# Fitting a minibinder to the strands of a DapH/DapD/GlmU-related protein

How does a helix grip a surface that is greasy in one place, charged in another and little more than backbone in between? That is the problem posed by this DapH/DapD/GlmU-related protein from Actinomycetes, whose strands display aromatic and basic side chains beside glycine-rich loops.

The target, possibly one domain of the full protein: MTGCFINFDAVFLDPAPITLGNHVQIGPRCQLLTPLHPMEDHEARKAGVESAGPITIGNNVWLGGGVIVCPNVTIGDNVVIGAGSVVTRDIPSHTFAAGYPARVKREI

The starting minibinder, 89 residues long: SNNMPLSEDQLQFMSDVIKKLAKEDAEDLREVIEAFFQAMPHNEHNLEGLIKILEDTLKMDGLSDESKKVLEDSKKEAEAALEAVKAAQ

A model of the two together, with the target as the first chain:
Amino acid sequence: MTGCFINFDAVFLDPAPITLGNHVQIGPRCQLLTPLHPMEDHEARKAGVESAGPITIGNNVWLGGGVIVCPNVTIGDNVVIGAGSVVTRDIPSHTFAAGYPARVKREI
Amino acid sequence: SNNMPLSEDQLQFMSDVIKKLAKEDAEDLREVIEAFFQAMPHNEHNLEGLIKILEDTLKMDGLSDESKKVLEDSKKEAEAALEAVKAAQ
């Protein structure tokens, strides 16, 4: 992990691994969230069952301000994520993605 | 920290993406520039690099009025950030 920059108020919740490649630029208030708390599985929550999904981010990735990355997400290489996006699924390399939920808008 | 310079490869990536989108879609251009600006460390090297890219992109033929406005507005914002960095020194 070389050449990465993490802006202020970023939150890394890491019961599972959060892996960053090289040159990852993370905007302010970004949240990388590995905990899995099923809202609709009351029995798992009552029993104290917790799980986590890892986050993997490749090389040369740019997260705009306020981006949220959910558990079990892999972001490839050479990716730009628009500000305020919520990344719920894997993002392929060489793309610009944005939205809530984030969707690939174009190849780059 | 804020004084980590972007590499020449990172600046070239920004340039390539900005020039591509400037010819294709002004709204995607706006969103990508915003992401670069918010994600990068704000220091003189990086902000001057972004400003240079925006200036060079404005010199291209065939830009829509909408893309020109996005580029001009983004340059003004980057210049304001550069002045703020200089004032804080």

All structures and outcomes here come from comparing computed models, with nothing measured. Each variant is built on and judged against the current lead, initially the starting design.

## Helix 2 and the nearby loops

What happens with A35E/P41E? Predicted binding is about the same, so the lead stays. Ala35 in helix 2 only grazes the target, whereas glutamate lies against target Gly64, Val80, Gly82 and Ala83 and hydrogen-bonds to the Ala83 backbone. Meanwhile, loop position 41 loses proline's contact with target Phe5. Gains and losses may cancel.

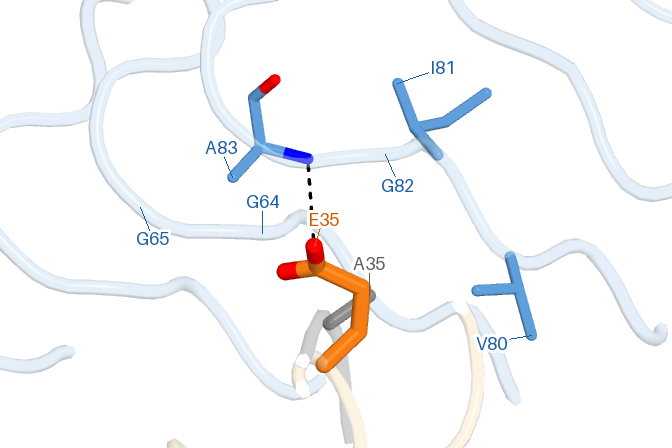
A35E near target Gly64, Val80 and Ala83, with the old side chain gray, the new one orange and target residues blue. The close-ups each come from a single predicted structure, whose polar contacts are dashed; only those that persist from model to model count as bonds in the text.

How does A35N/A39W fare? It is predicted to bind far worse, with no reliable placement on the target. Ala39 in helix 2 nestles against target Gln25 and Trp62 while making a backbone hydrogen bond to target Asn7. Tryptophan may be too bulky there, though Asn35 could contribute.

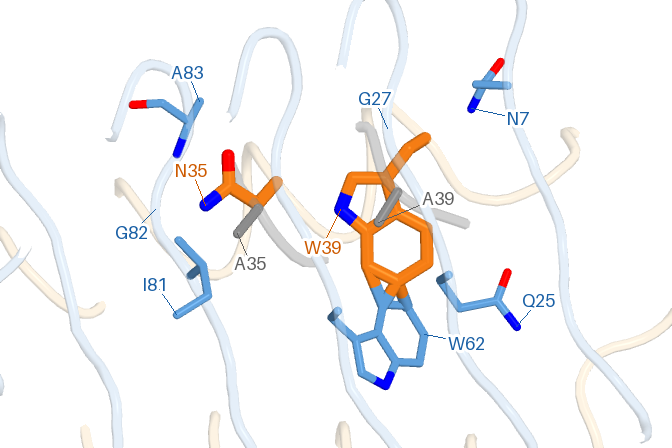
A39W and A35N with target Asn7, Gln25, Trp62 and Ala83.

What about S1L/A35Q? The pair is expected to hurt, and the binding mode becomes uncertain. Ser1 at the binder's tip merely brushes target Phe5, and glutamine is about the size of the glutamate tolerated at position 35. The contacts offer no clear explanation.

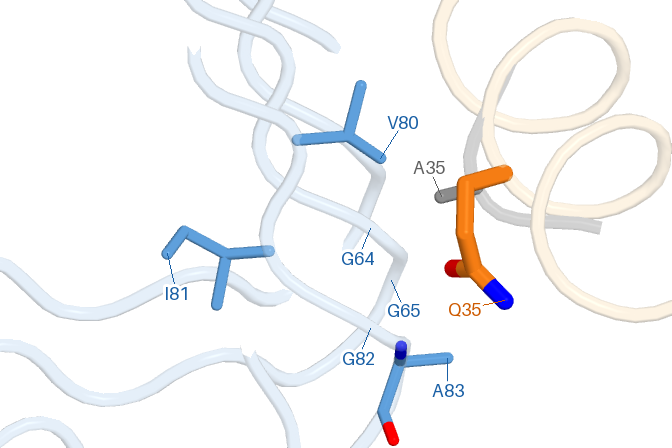
A35Q beside target Gly64, Val80 and Ala83.

## Around the target's Trp62

What does S1Y/F13N do? Predicted binding is much weaker, and no dependable complex emerges. Besides altering the tip, this variant removes a helix 1 ring that covers target Asn60, Trp62, Asn78 and Val80. Small, polar asparagine probably cannot replace that cover.

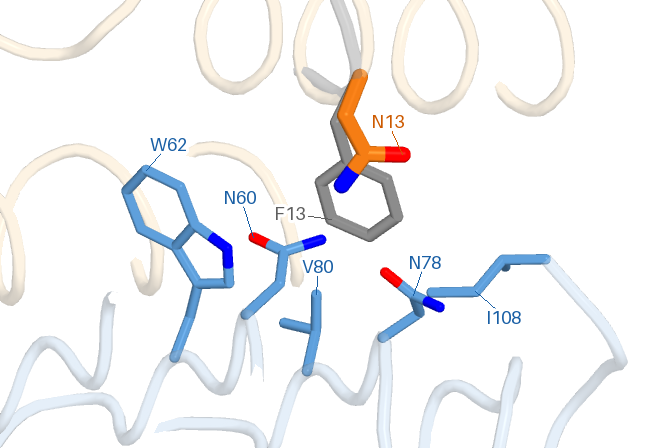
F13N, overlaid on the lead's pose, with target Asn60, Trp62, Asn78 and Val80.

Does L6F/M40V change things? The calculation strongly disfavors it and cannot dock it convincingly. Both positions lie in loops: Leu6 rests on target Trp62, and Met40 skims target Phe5, Asn7 and Trp62. Both replacements are hydrophobic, so shape may matter here.

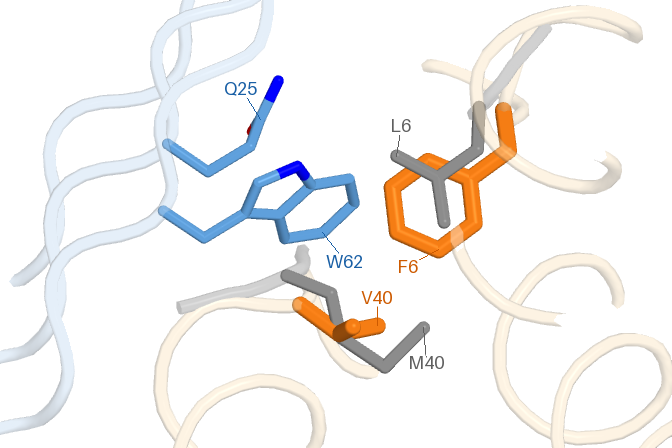
L6F and M40V near target Gln25 and Trp62.

How does A35G/A39R compare? It is predicted to impair binding severely, leaving the pose unresolved. Glycine tends to loosen a helix, and arginine puts a long, charged chain where alanine's methyl meets target Gln25 and Trp62. Either could be responsible.

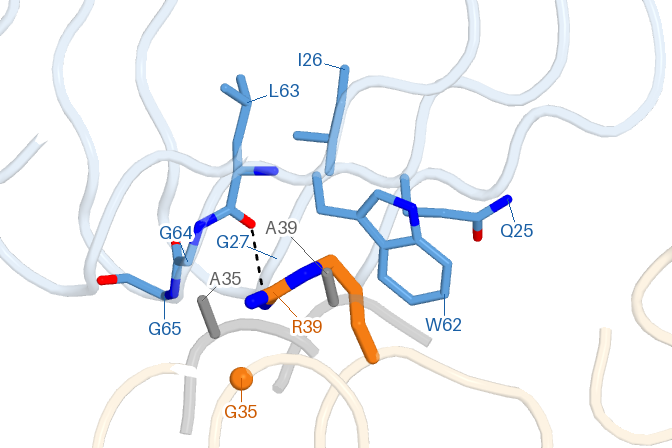
A39R and A35G with target Gln25, Trp62 and Gly64.

What follows from L6E/V32T? The variant is expected to bind much worse and has no trustworthy orientation. Leu6 against target Trp62 becomes charged, while Val32 in helix 2, against target Phe96, trades a methyl for a hydroxyl. Both rings plausibly prefer nonpolar neighbors.

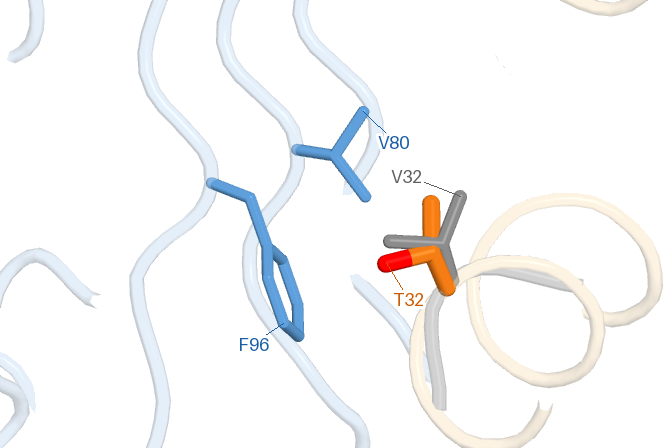
V32T, overlaid on the lead's pose, with target Val80 and Phe96.

And E34M/A39H? Predicted binding weakens sharply, with no settled complex. Glu34 in helix 2 leans on target Ala83, a contact methionine could in principle keep. Histidine may crowd the space around Ala39, but the two effects cannot be separated.

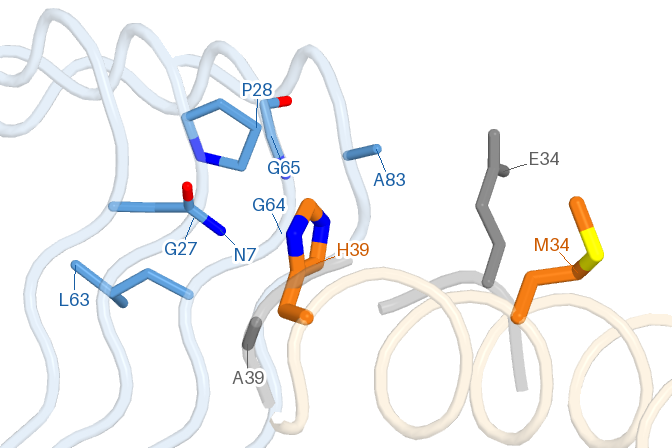
A39H and E34M near target Asn7, Gly64 and Ala83.

## The glycine loop and the basic patch

What comes of E31R/Q38N in helix 2? It is strongly disfavored by the calculation, and its placement is doubtful. Glu31 touches target Phe96 and forms a salt bridge with target Lys105, which arginine might repel. Gln38 hydrogen-bonds to the backbone of target Gly65, which the shorter asparagine may not reach.

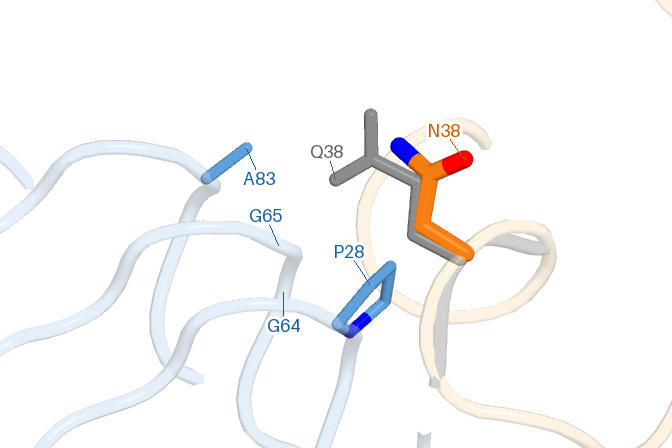
Q38N, overlaid on the lead's pose, with target Gly64 and Gly65.

How does F13T/Q38I turn out? It is expected to hurt badly, and the model finds no convincing fit. Threonine offers little of Phe13's surface to target Trp62 and Val80, and isoleucine's side chain cannot hydrogen-bond to target Gly65. Two anchors are probably lost together.

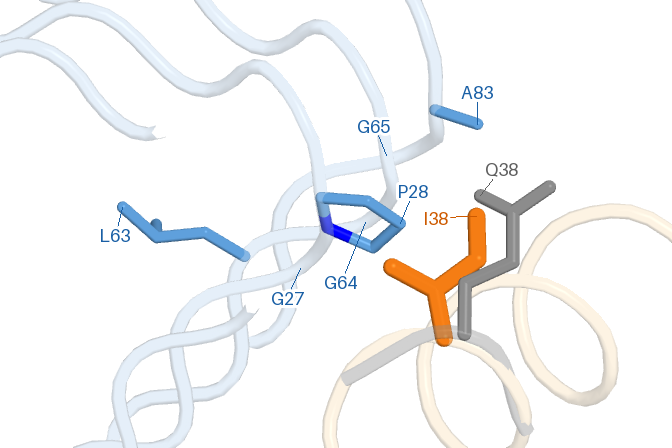
Q38I, overlaid on the lead's pose, with target Pro28, Gly64 and Gly65.

What is the effect of D28Y/A39M? It is predicted to bind worse, without a well-defined pose. Asp28 in helix 2 forms salt bridges with target Lys105 and Arg106, which neutral tyrosine cannot do. Methionine also asks for more room than Ala39 occupies.

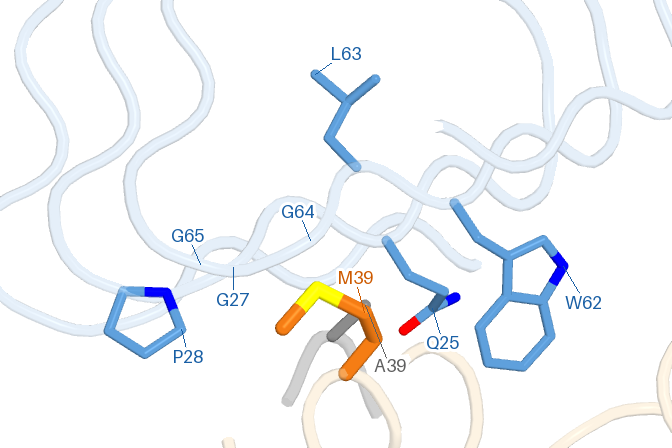
A39M among target Gln25, Trp62 and Gly64.

## The Trp62 patch and its rim

Where does L6R/F36Y lead? Predicted binding is far weaker, and the arrangement is uncertain. Phe36 in helix 2 sits on target Trp62 and Val80, where an added hydroxyl may lack space or a partner. Arginine simultaneously brings charge to Leu6's nonpolar contact.

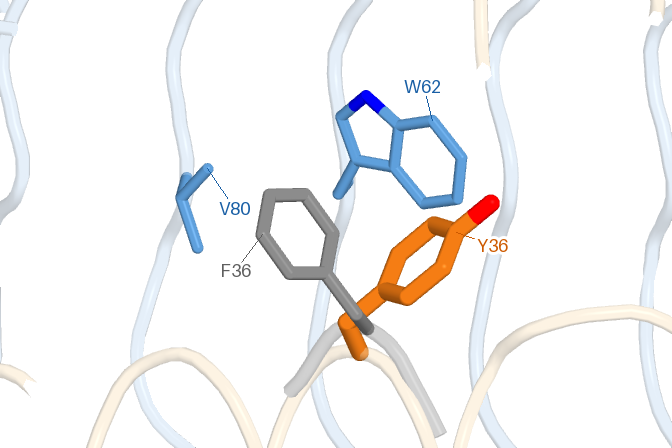
F36Y, overlaid on the lead's pose, with target Trp62 and Val80.

What about Q10M/M40A? The pair is predicted to impair binding greatly, yielding no credible complex. Gln10 in helix 1 lies against target His23 and Trp62. Methionine removes its polar tip, while alanine at position 40 may leave a gap. The contacts do not single out a cause.

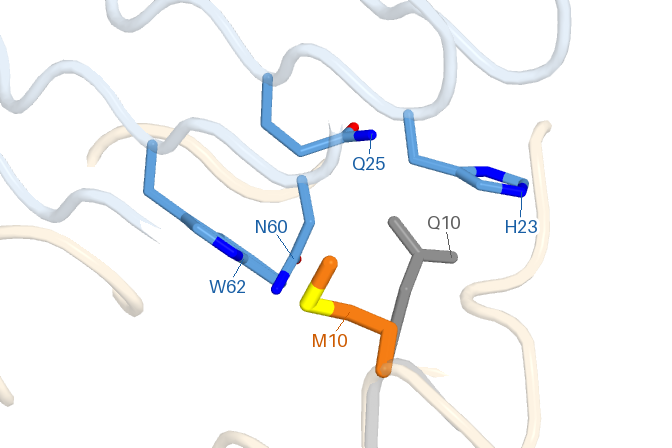
Q10M, overlaid on the lead's pose, with target His23 and Trp62.

How does N2A/A39L behave? It is expected to bind far worse and cannot be placed reliably. Asn2, in the opening loop, hardly reaches target Phe5, so suspicion falls on leucine. Every larger residue tried at position 39 accompanies a predicted loss, suggesting a tight space.

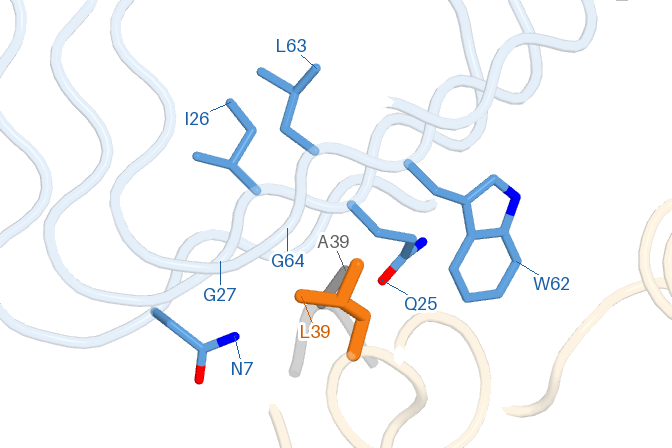
A39L with target Asn7, Gln25 and Trp62.

What does L6H/F36M bring? The calculation disfavors it heavily and leaves its orientation unclear. Two contacts with target Trp62 change at once: leucine becomes a polar ring, and phenylalanine a flexible chain. Neither may match the original fit.

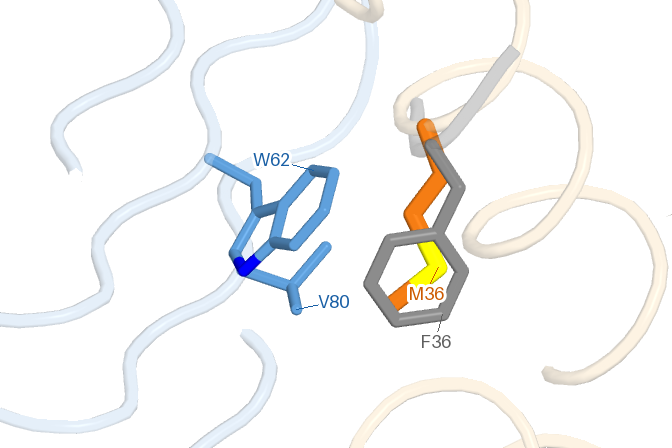
F36M, overlaid on the lead's pose, with target Trp62 and Val80.

## The Phe96 edge and positions outside the interface

What happens with E31Y/G49E? It is predicted to bind far better and becomes the current lead. Tyr31 keeps the contact with target Phe96 but gives up the salt bridge to target Lys105. Elsewhere, Gln38 loses touch with target Gly64, and Ala39 with target Trp62.

An aromatic ring may suit Phe96 better than a carboxylate does. Position 49 makes no lasting target contact before or after, but replacing glycine could steady helix 3, so either replacement may contribute.

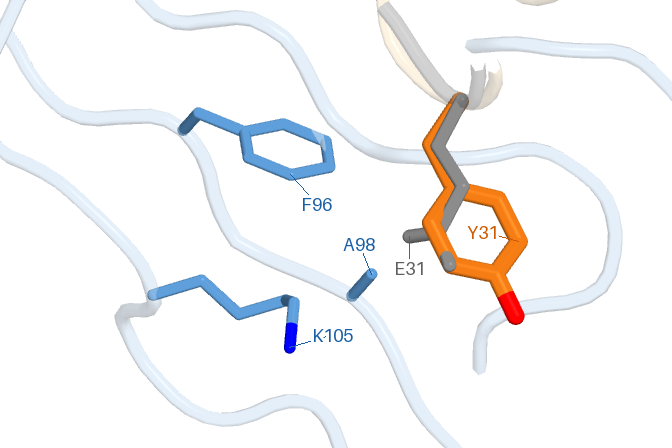
E31Y beside target Phe96, Ala98 and Lys105.

How does D16N/I18L fare? It is expected to help, and this variant takes over as lead. Neither helix 1 position holds a persistent contact with the target, before or after, so the interface does not explain the gain. A change in the binder's own charge or packing is possible.

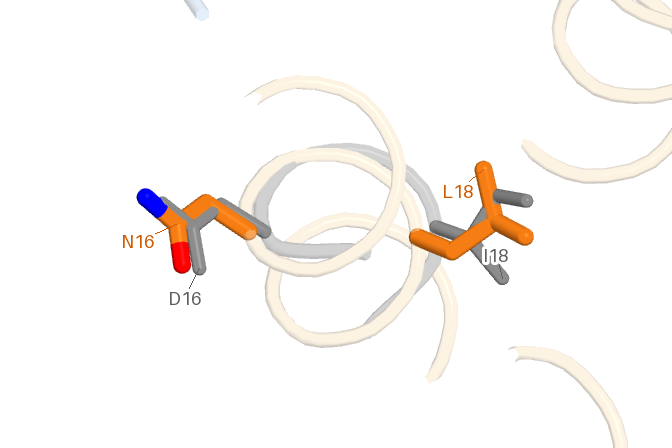
D16N and I18L, with no target residue close enough to draw.

What does K23L/Y31E do? Predicted binding is much weaker, so the lead is unchanged. Glu31 touches target Phe96 and restores the salt bridge to target Lys105, while position 23 in helix 1 stays clear of the target. Since Glu49 is retained, this points toward tyrosine's value, although K23L could also hurt.

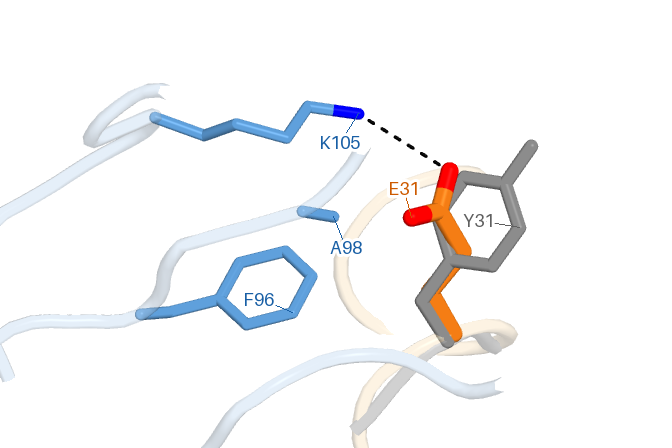
Y31E with target Phe96, Ala98 and Lys105.

And Y31E/H45E? It is strongly disfavored by the calculation, with no reliable pose, and is not kept. His45 in helix 3 has no regular target contact. Losing the ring beside target Phe96 is the change shared with the previous variant, which strengthens the case for tyrosine without isolating it.

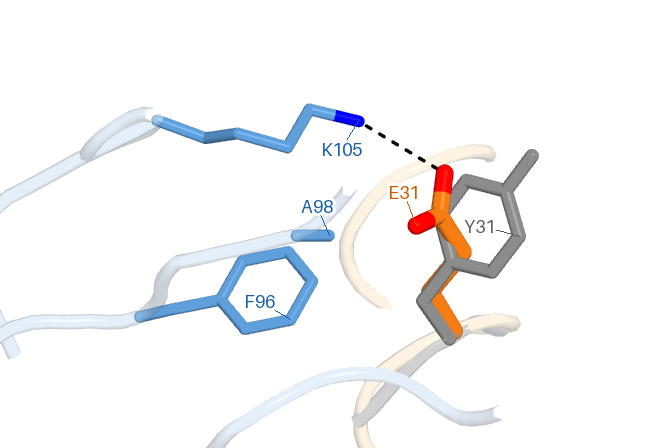
Y31E next to target Phe96, Ala98 and Lys105.

## What this surface asks of a binder

The best design carries D16N/I18L/E31Y/G49E. It is predicted to bind far better than the start, with a confidently modelled interface.

Its sequence: SNNMPLSEDQLQFMSNVLKKLAKEDAEDLRYVIEAFFQAMPHNEHNLEELIKILEDTLKMDGLSDESKKVLEDSKKEAEAALEAVKAAQ

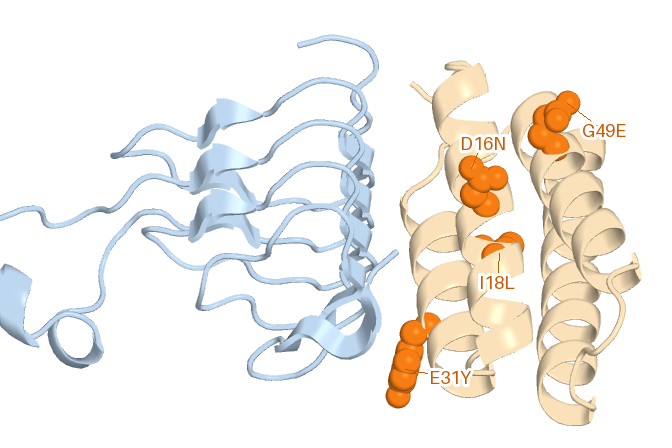
The final complex, with the target pale blue, the binder pale orange and side chains that differ from the start as orange spheres.

Because replacements come in pairs, these preferences are inferences. The predictions favor a close-fitting, largely nonpolar cover for target Trp62 and Val80, built from the binder's Leu6, Phe13, Met14 and Phe36, with Gln10 at the rim. Target Phe96 appears best served by Val32 and an aromatic Tyr31, even at the cost of a salt bridge.

Acidic side chains at binder positions 24, 25 and 28 meet target Arg106, and Asp28 also pairs with target Lys105. Along the loops, the models favor Gln38, which hydrogen-bonds to the backbone of target Gly65, and a small Ala39 against target Gln25. Away from the interface, Asn16, Leu18 and Glu49 accompany predicted gains.

The calculations argue against bulk at binder position 39, small polar residues at 13, a return to glutamate at 31, and added charge or altered shape in the side chains covering target Trp62.